Mutating a minibinder against Rickettsia conorii acyl-[acyl-carrier-protein]--UDP-N-acetylglucosamine O-acyltransferase

Target sequence: MKKLFRSYDTALELEPNEPVIYFNKGNIYFNIEEYELAIKMYNKTIQLNPDDFKAYVNKGIVLGILKKYNLALKAFDAALKLNINDYKAHLNKGLTLEKSGKYDLSLESYNKALELEPNDFETQAQIQAILDMQKAK

Starting binder: SSPNIDNPWFMGLDGLKRKLKQKIELLKELIEELAESSDDDDDDDDDEDDAEIIRIIRILKEQIVALMIKIFLNEISKQ

The two are predicted to dock like this:
């Protein structure tokens, strides 16, 4: 359950500098496709808690949507420095690399995501699509 | 473990439906939060927060309708 303000987790309630508040606001702005506001909130989250690897992952996703691929990759790499076993970081790094045309690096990231979630059939299908495309050339 | 945002690059029909579900759940949460603000005796910036919540609710309603139409069109194009 996502909440903007007062109903967030009673352990975190009503502290205006709580990073969780800004993180959840970032997710809300992302959900309504206000991407610049989402990044602003994720940056505030990172400022308040630099070890929040999930804020880096979500920032990277938004940067990728905005086609700022190098910045997105830097955000995912920062997340992976904090948690090398983060499935979403590896998956979305792979997606970003694919969209930027770096297919071999994309396959490497997708395979790391599959090591963490072996039954991710969507990622398996994406890997196969890249491999099929490479054979046709 | 982390709040869900989905990368839209995986958005086939199943992805569009997940996006719709997420928007509907967010809409429900924001309506509840707006209703709860009336029983809070804190009088500082509730009006500003309420205005932002109302703005987001309006955006969500429009996006939900548009997404429902997009899903419907995708479903009939499969026939």
């Amino acid at each position: 359950m996502k909440k903007l303000f007062r109903s967030y987790d009673t352990a975190l309630e009503l502290e205006p500098n709580e990073p969780v508040i800004y993180f959840n606001k970032g997710n809300i702005y992302f959900n309504i496709e206000e991407y610049e506001l989402a990044i602003k909130m994720y940056n505030k989250t990172i400022q308040l808690n630099p070890d929040d690897f999930k804020a880096y992952v979500n920032k990277g996703i938004v940067l990728g949507i905005l086609k700022k691929y190098n910045l997105a990759l830097k955000a995912f790499d920062a997340a992976l420095k904090l948690n090398i076993n983060d499935y979403k970081a590896h998956l979305n790094k792979g997606l970003t690399l694919e969209k930027s045309g770096k297919y071999d690096l994309s396959l490497e990231s997708y395979n790391k995501a599959l090591e963490l979630e072996p039954n991710d059939f969507e990622t398996q299908a994406q890997i196969q699509a890249i491999l099929d495309m490479q054979k046709a050339k | 473990s982390s709040p869900n945002i989905d990368n839209p690059w995986f958005m086939g029909l199943d992805g569009l439906k997940r996006k719709l579900k997420q928007k509907i759940e967010l809409l429900k949460e924001l309506i509840e939060e707006l209703a709860e603000s009336s029983d809070d005796d804190d009088d500082d910036d509730d009006d500003e927060d309420d205005a932002e919540i109302i703005r987001i609710i309006r955006i969500l309603k429009e996006q939900i309708v548009a997404l429902m139409i997009k899903i419907f069109l995708n479903e009939i194009s499969k026939q």

All structures and outcomes here were computed, with each candidate judged by a predicted interface score rather than an experiment.

1. S to N at position 1 ranked about level with the starting binder, which remained the parent sequence. Neither side chain made steady target contact from this loop tip. Elsewhere, binder D46 came near the like-charged target D9, at no evident net cost.

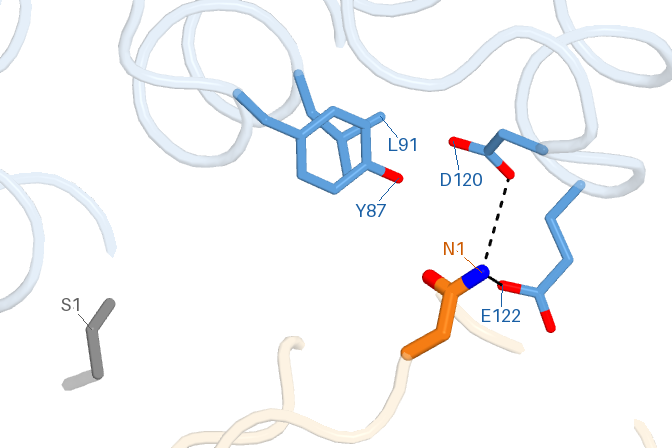
S to N at position 1 near target Y87, L91, D120 and E122, with the old binder overlaid on the new pose (old side chain gray, new orange, target blue). In every panel, a dashed line is a polar contact in that particular model; a bond that most other predictions lack is treated as absent in the text.

2. D to P at position 14, with Q to L at position 63, scored above the parent sequence and replaced it. Position 14, in helix 1, had no steady target contact either way. In helix 2, Q63 had rested on target I32 and hydrogen-bonded to its backbone, whereas L63 packed against target I32 and E33. Leucine plausibly suited that nonpolar spot, but neither mutation was tested alone.

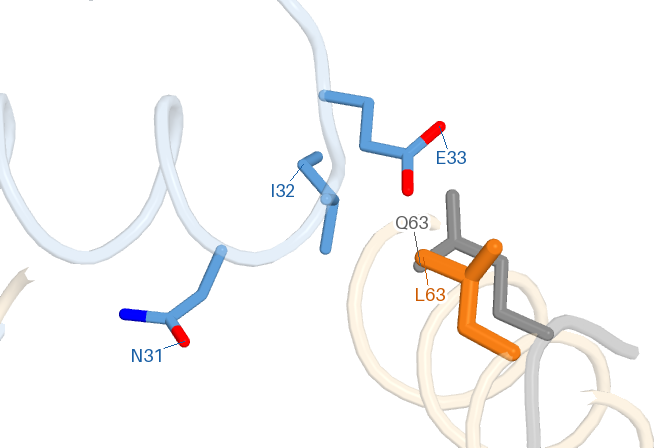
Q to L at position 63 beside target N31, I32 and E33.

3. I to P at position 5, plus N to P at position 7, ranked lower and was dropped. In the binder's N-terminal loop, P5 kept the contact with target I61 and added K88. N7 had grazed target I61, N92 and L95, while P7 settled on L95. The pose shifted, perhaps because two prolines restricted the loop's shape.

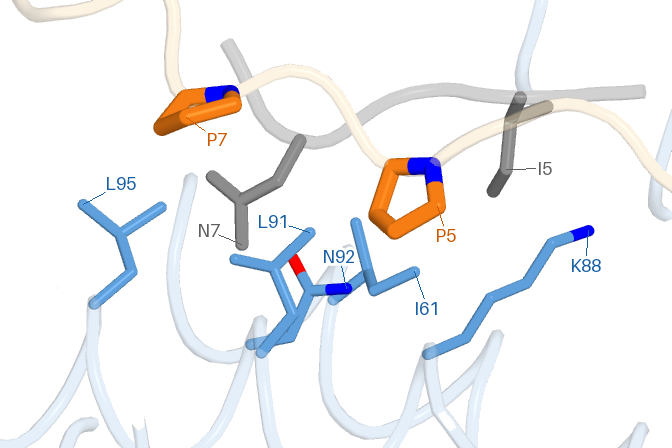
The prolines at positions 5 and 7 near target I61, K88 and L95, with the old binder overlaid.

4. S to Y at position 2, with N to P at position 7, was inferior by the score. Y2 reached target F23 and K54, where serine had made no steady contact, and P7 again lay on target L95. The pose moved here too, and the added aromatic packing did not make the pair worth keeping.

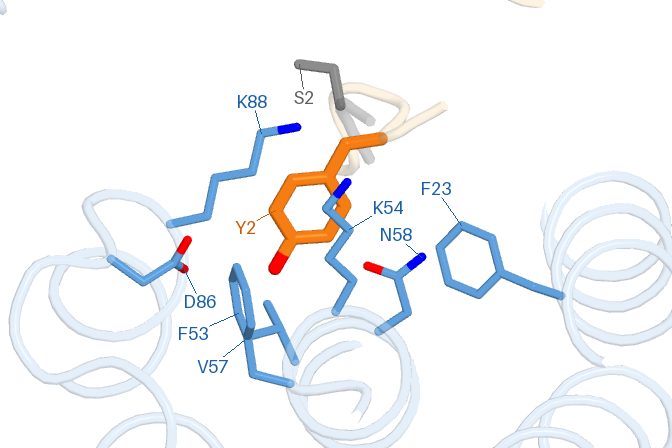
S to Y at position 2 among target residues including F23 and K54.

5. Q to A at position 22 ranked higher and became the parent sequence. Both side chains only brushed target N31 from helix 1, so local contacts did not explain the gain. Elsewhere, binder S2 now touched target F23 and hydrogen-bonded to N24, and binder P3 met target L4. The small, helix-favoring alanine may have helped indirectly, letting the loop settle.

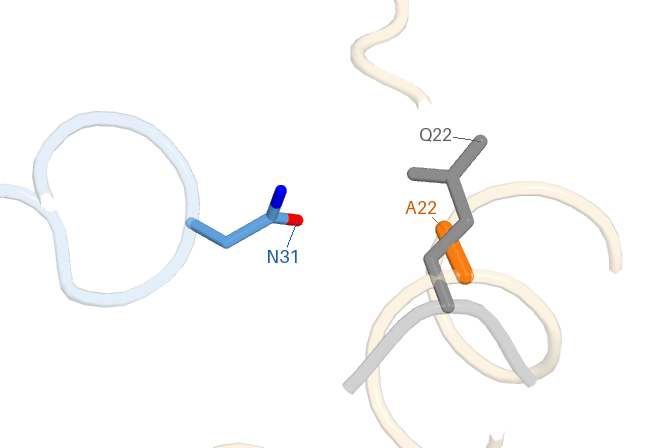
Q to A at position 22 beside target N31.

6. S to L at position 2, together with F to W at position 10, scored far below the parent sequence. L2 lost serine's contacts with target F23 and N24. F10 had spanned target L91, L95, E122 and Q126, but W10 retained only L95, suggesting the larger ring fitted poorly. Binder P3 and N4 also lost contacts, and the blame could not be divided between the mutations.

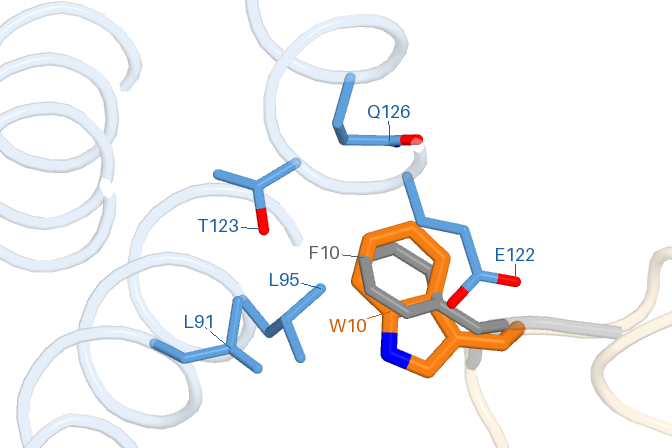
F to W at position 10 near target L91, L95, E122 and Q126.

7. E to I at position 33 and R to N at position 55 together ranked much lower. From helix 1, binder E33 had hydrogen-bonded to the backbone of target L4, F5 and R6. Isoleucine's side chain cannot accept such bonds, and it touched only target K2. In helix 2, N55 gave up arginine's salt bridge to target E34. Some of the N-terminal loop's contacts disappeared too.

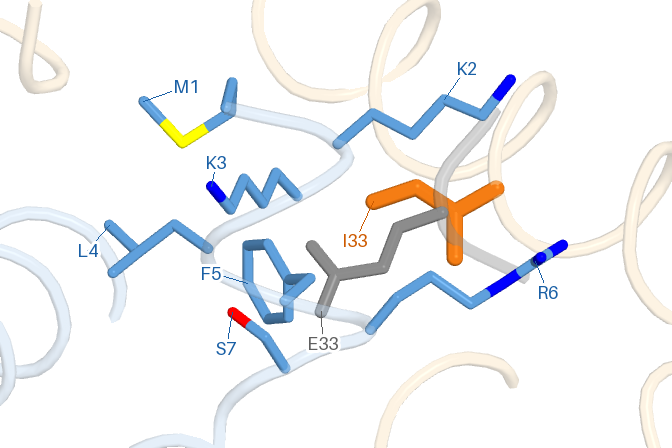
E to I at position 33 alongside target residues M1 through S7.

8. R to N at position 55, on its own, was inferior by the score. The short, neutral asparagine made no steady target contact, so losing the salt bridge to target E34 was the likely cause. The drop was smaller than in candidate 7, implying that the position 33 mutation had done further damage there.

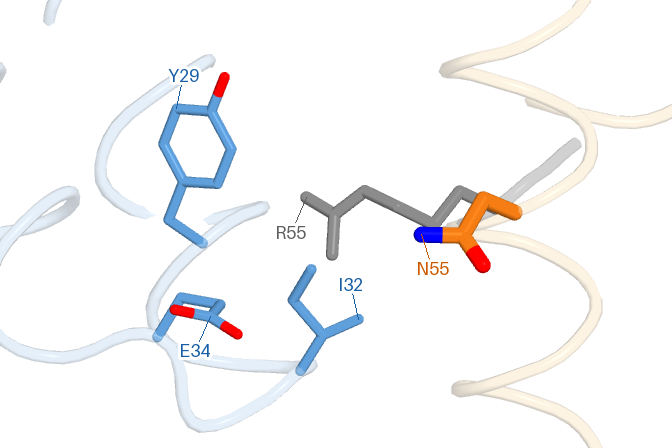
R to N at position 55 near target Y29, I32 and E34.

9. Combining D to Y at position 6 with E to Q at position 52 gave a score well below the parent sequence. In the loop, D6 had skimmed target F30 and I61, while Y6 leaned on F30. In helix 2, Q52 stayed on target F5 but lost the hydrogen bond to Y29, possibly because an amide accepts more weakly than a carboxylate. Binder I5 and K23 also lost hydrogen bonds. Either mutation could have been responsible.

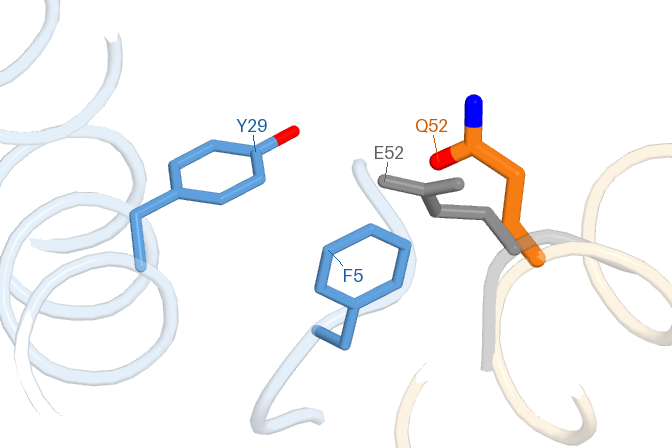
E to Q at position 52 beside target F5 and Y29.

10. I to S at position 5, with I to V at position 56, ranked far lower. I5 had nestled against target N27, F30 and N58, with a backbone hydrogen bond to K88, whereas S5 held nothing steadily. In helix 2, V56 kept target F5 and I32 but no longer reached I28. Both mutations removed nonpolar bulk, which probably outweighed the contacts gained elsewhere.

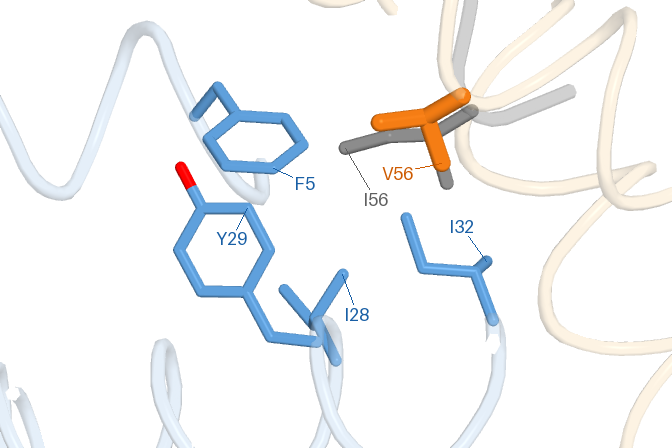
I to V at position 56 among target F5, I28, Y29 and I32.

11. S to K at position 2, plus W to L at position 9, was greatly inferior by the score. Binder K2 lost the contacts with target F23 and N24, and neighboring P3 lost packing too. L9 still met target L95 and K99 but not G64. Glycine leaves room that a broad ring may fill better, though this pair did not isolate that effect.

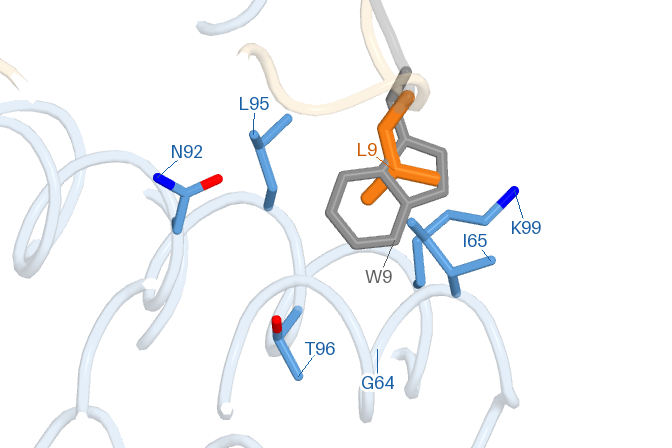
W to L at position 9 near target G64, L95 and K99.

12. P to E at position 8 scored far below the parent sequence. Proline had sat on target I65, while glutamate only grazed target K99. Binder W9 also lost target G64, and binder F10 lost target L95 and Q126. Proline probably supplied both a nonpolar contact and a rigid backbone that positioned the two aromatics.

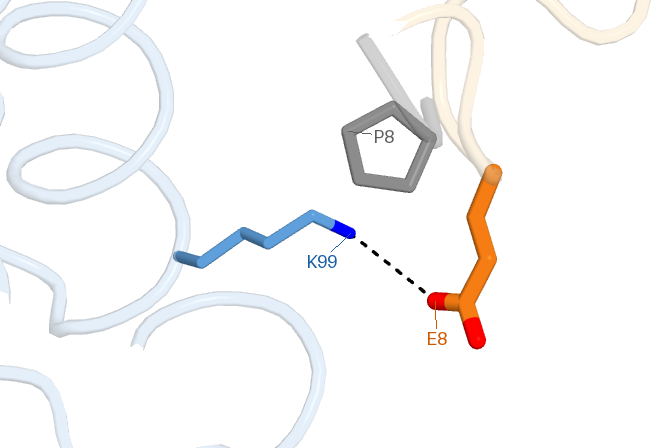
P to E at position 8 with target K99 and the old binder overlaid.

13. With E to D at position 52 and I to V at position 53, the candidate ranked much lower. Both shortened helix 2 residues still touched target F5, but D52 lacked the hydrogen bond to target Y29, perhaps for want of reach. Binder E33 also lost its packing against target F5 and R6, so the disturbance extended beyond the mutated pair.

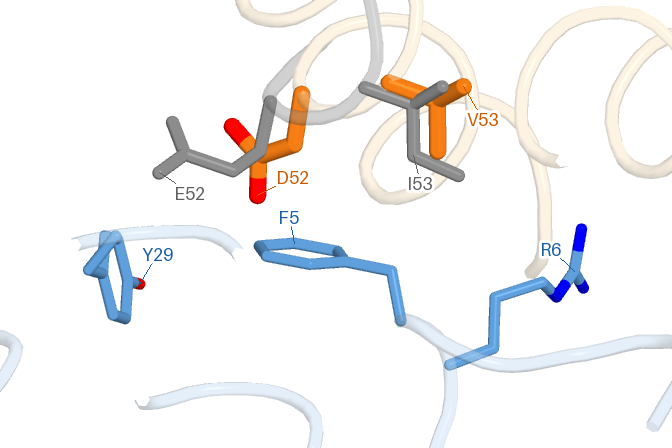
E to D at position 52 and I to V at position 53 near target F5, R6 and Y29.

14. I to P at position 5, alone, was far inferior by the score. P5 kept none of isoleucine's contacts with target N27, F30, N58 and K88, and binder S2 and P3 lost contacts as well. With serine also detaching in candidate 10, this position appeared to need a sizeable hydrophobic side chain.

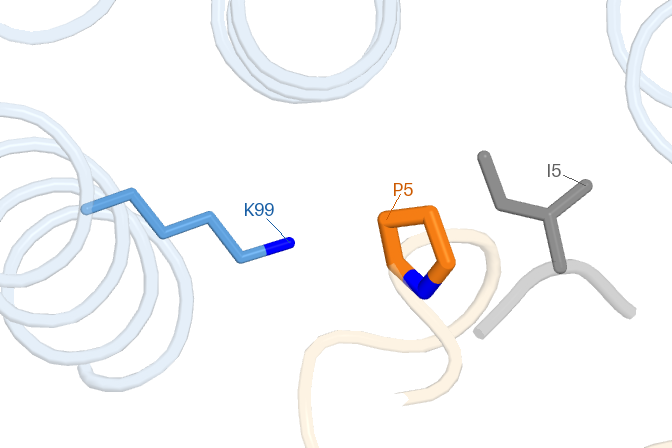
I to P at position 5 with target K99 and the old binder overlaid.

15. K to R at position 23, with I to L at position 53, scored well below the parent sequence. In helix 1, R23 kept the hydrogen bond to target N31's backbone but traded the one to its side chain for a salt bridge with target E33. L53 stayed on target F5, and binder I5 lost target N27. These modest changes did not readily explain so large a drop.

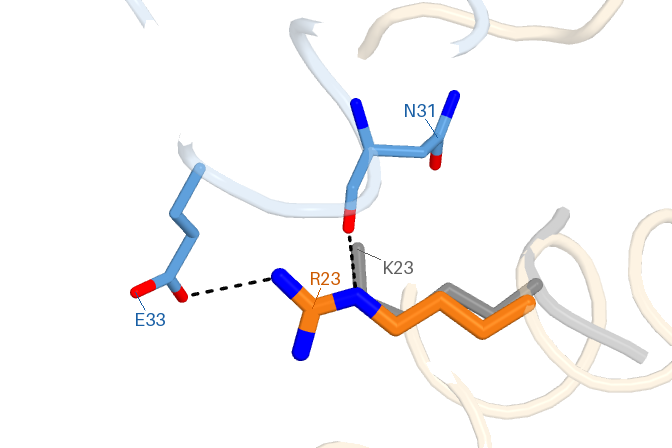
K to R at position 23 beside target N31 and E33.

16. N to P at position 7, by itself, ranked far lower. P7 kept target L95 and added N92, but binder S2 lost target F23 and N24, and binder P3 lost target L4. All three candidates with this proline fell behind, suggesting that its constrained backbone unsettled the loop.

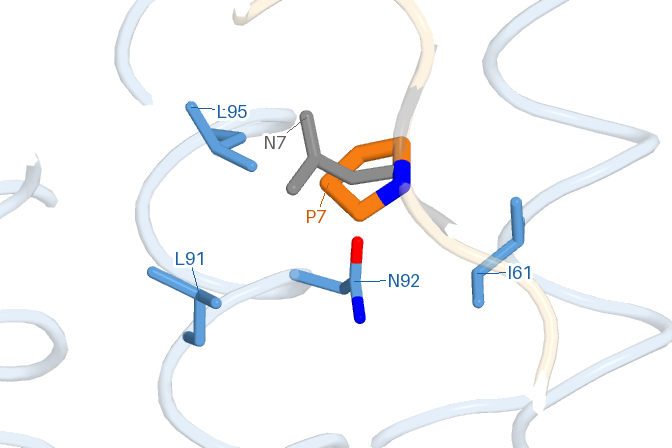
N to P at position 7 near target I61, L91, N92 and L95.

The best design was candidate 5, carrying D to P at position 14, Q to A at position 22 and Q to L at position 63. It ranked far higher than the start, with a confidently predicted interface.

Final binder: SSPNIDNPWFMGLPGLKRKLKAKIELLKELIEELAESSDDDDDDDDDEDDAEIIRIIRILKELIVALMIKIFLNEISKQ

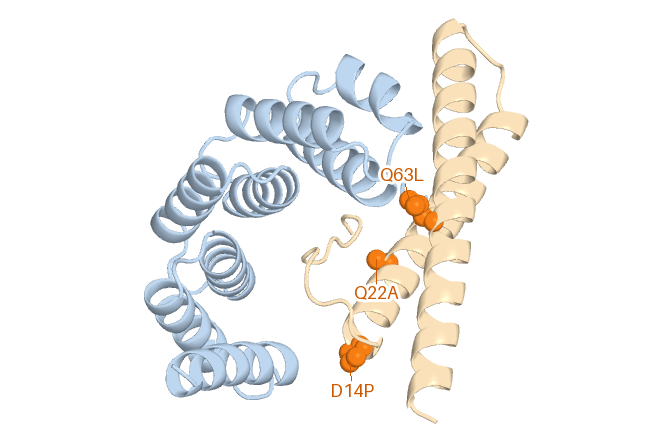
The final complex, with the target pale blue, the binder pale orange and the mutated side chains as orange spheres.

For this target, the predictions favored an N-terminal binder loop with isoleucine at position 5 against target F30 and proline at position 8 on target I65, both supported by single mutations. Aromatic W9 and F10 around target L95 and a small, polar S2 by target N24 also looked worth keeping, though they were only changed in pairs.

On the helices, the predictions favored nonpolar binder I53, I56 and L63 over the patch formed by target F5, I28 and I32, and a small alanine at position 22. Polar partners surrounded that patch: binder E33 for the backbone of target L4 to R6, binder E52 for target Y29, binder K23 for target N31 and binder R55 for target E34. Of these, only R55 was tested alone.

The predictions argued against proline at positions 5 and 7, glutamate at position 8, removing the positive charge at position 55 and, less certainly, shortening side chains on helix 2. Even conservative swaps ranked far lower in pairs, and an extra local contact was no guarantee of a better design.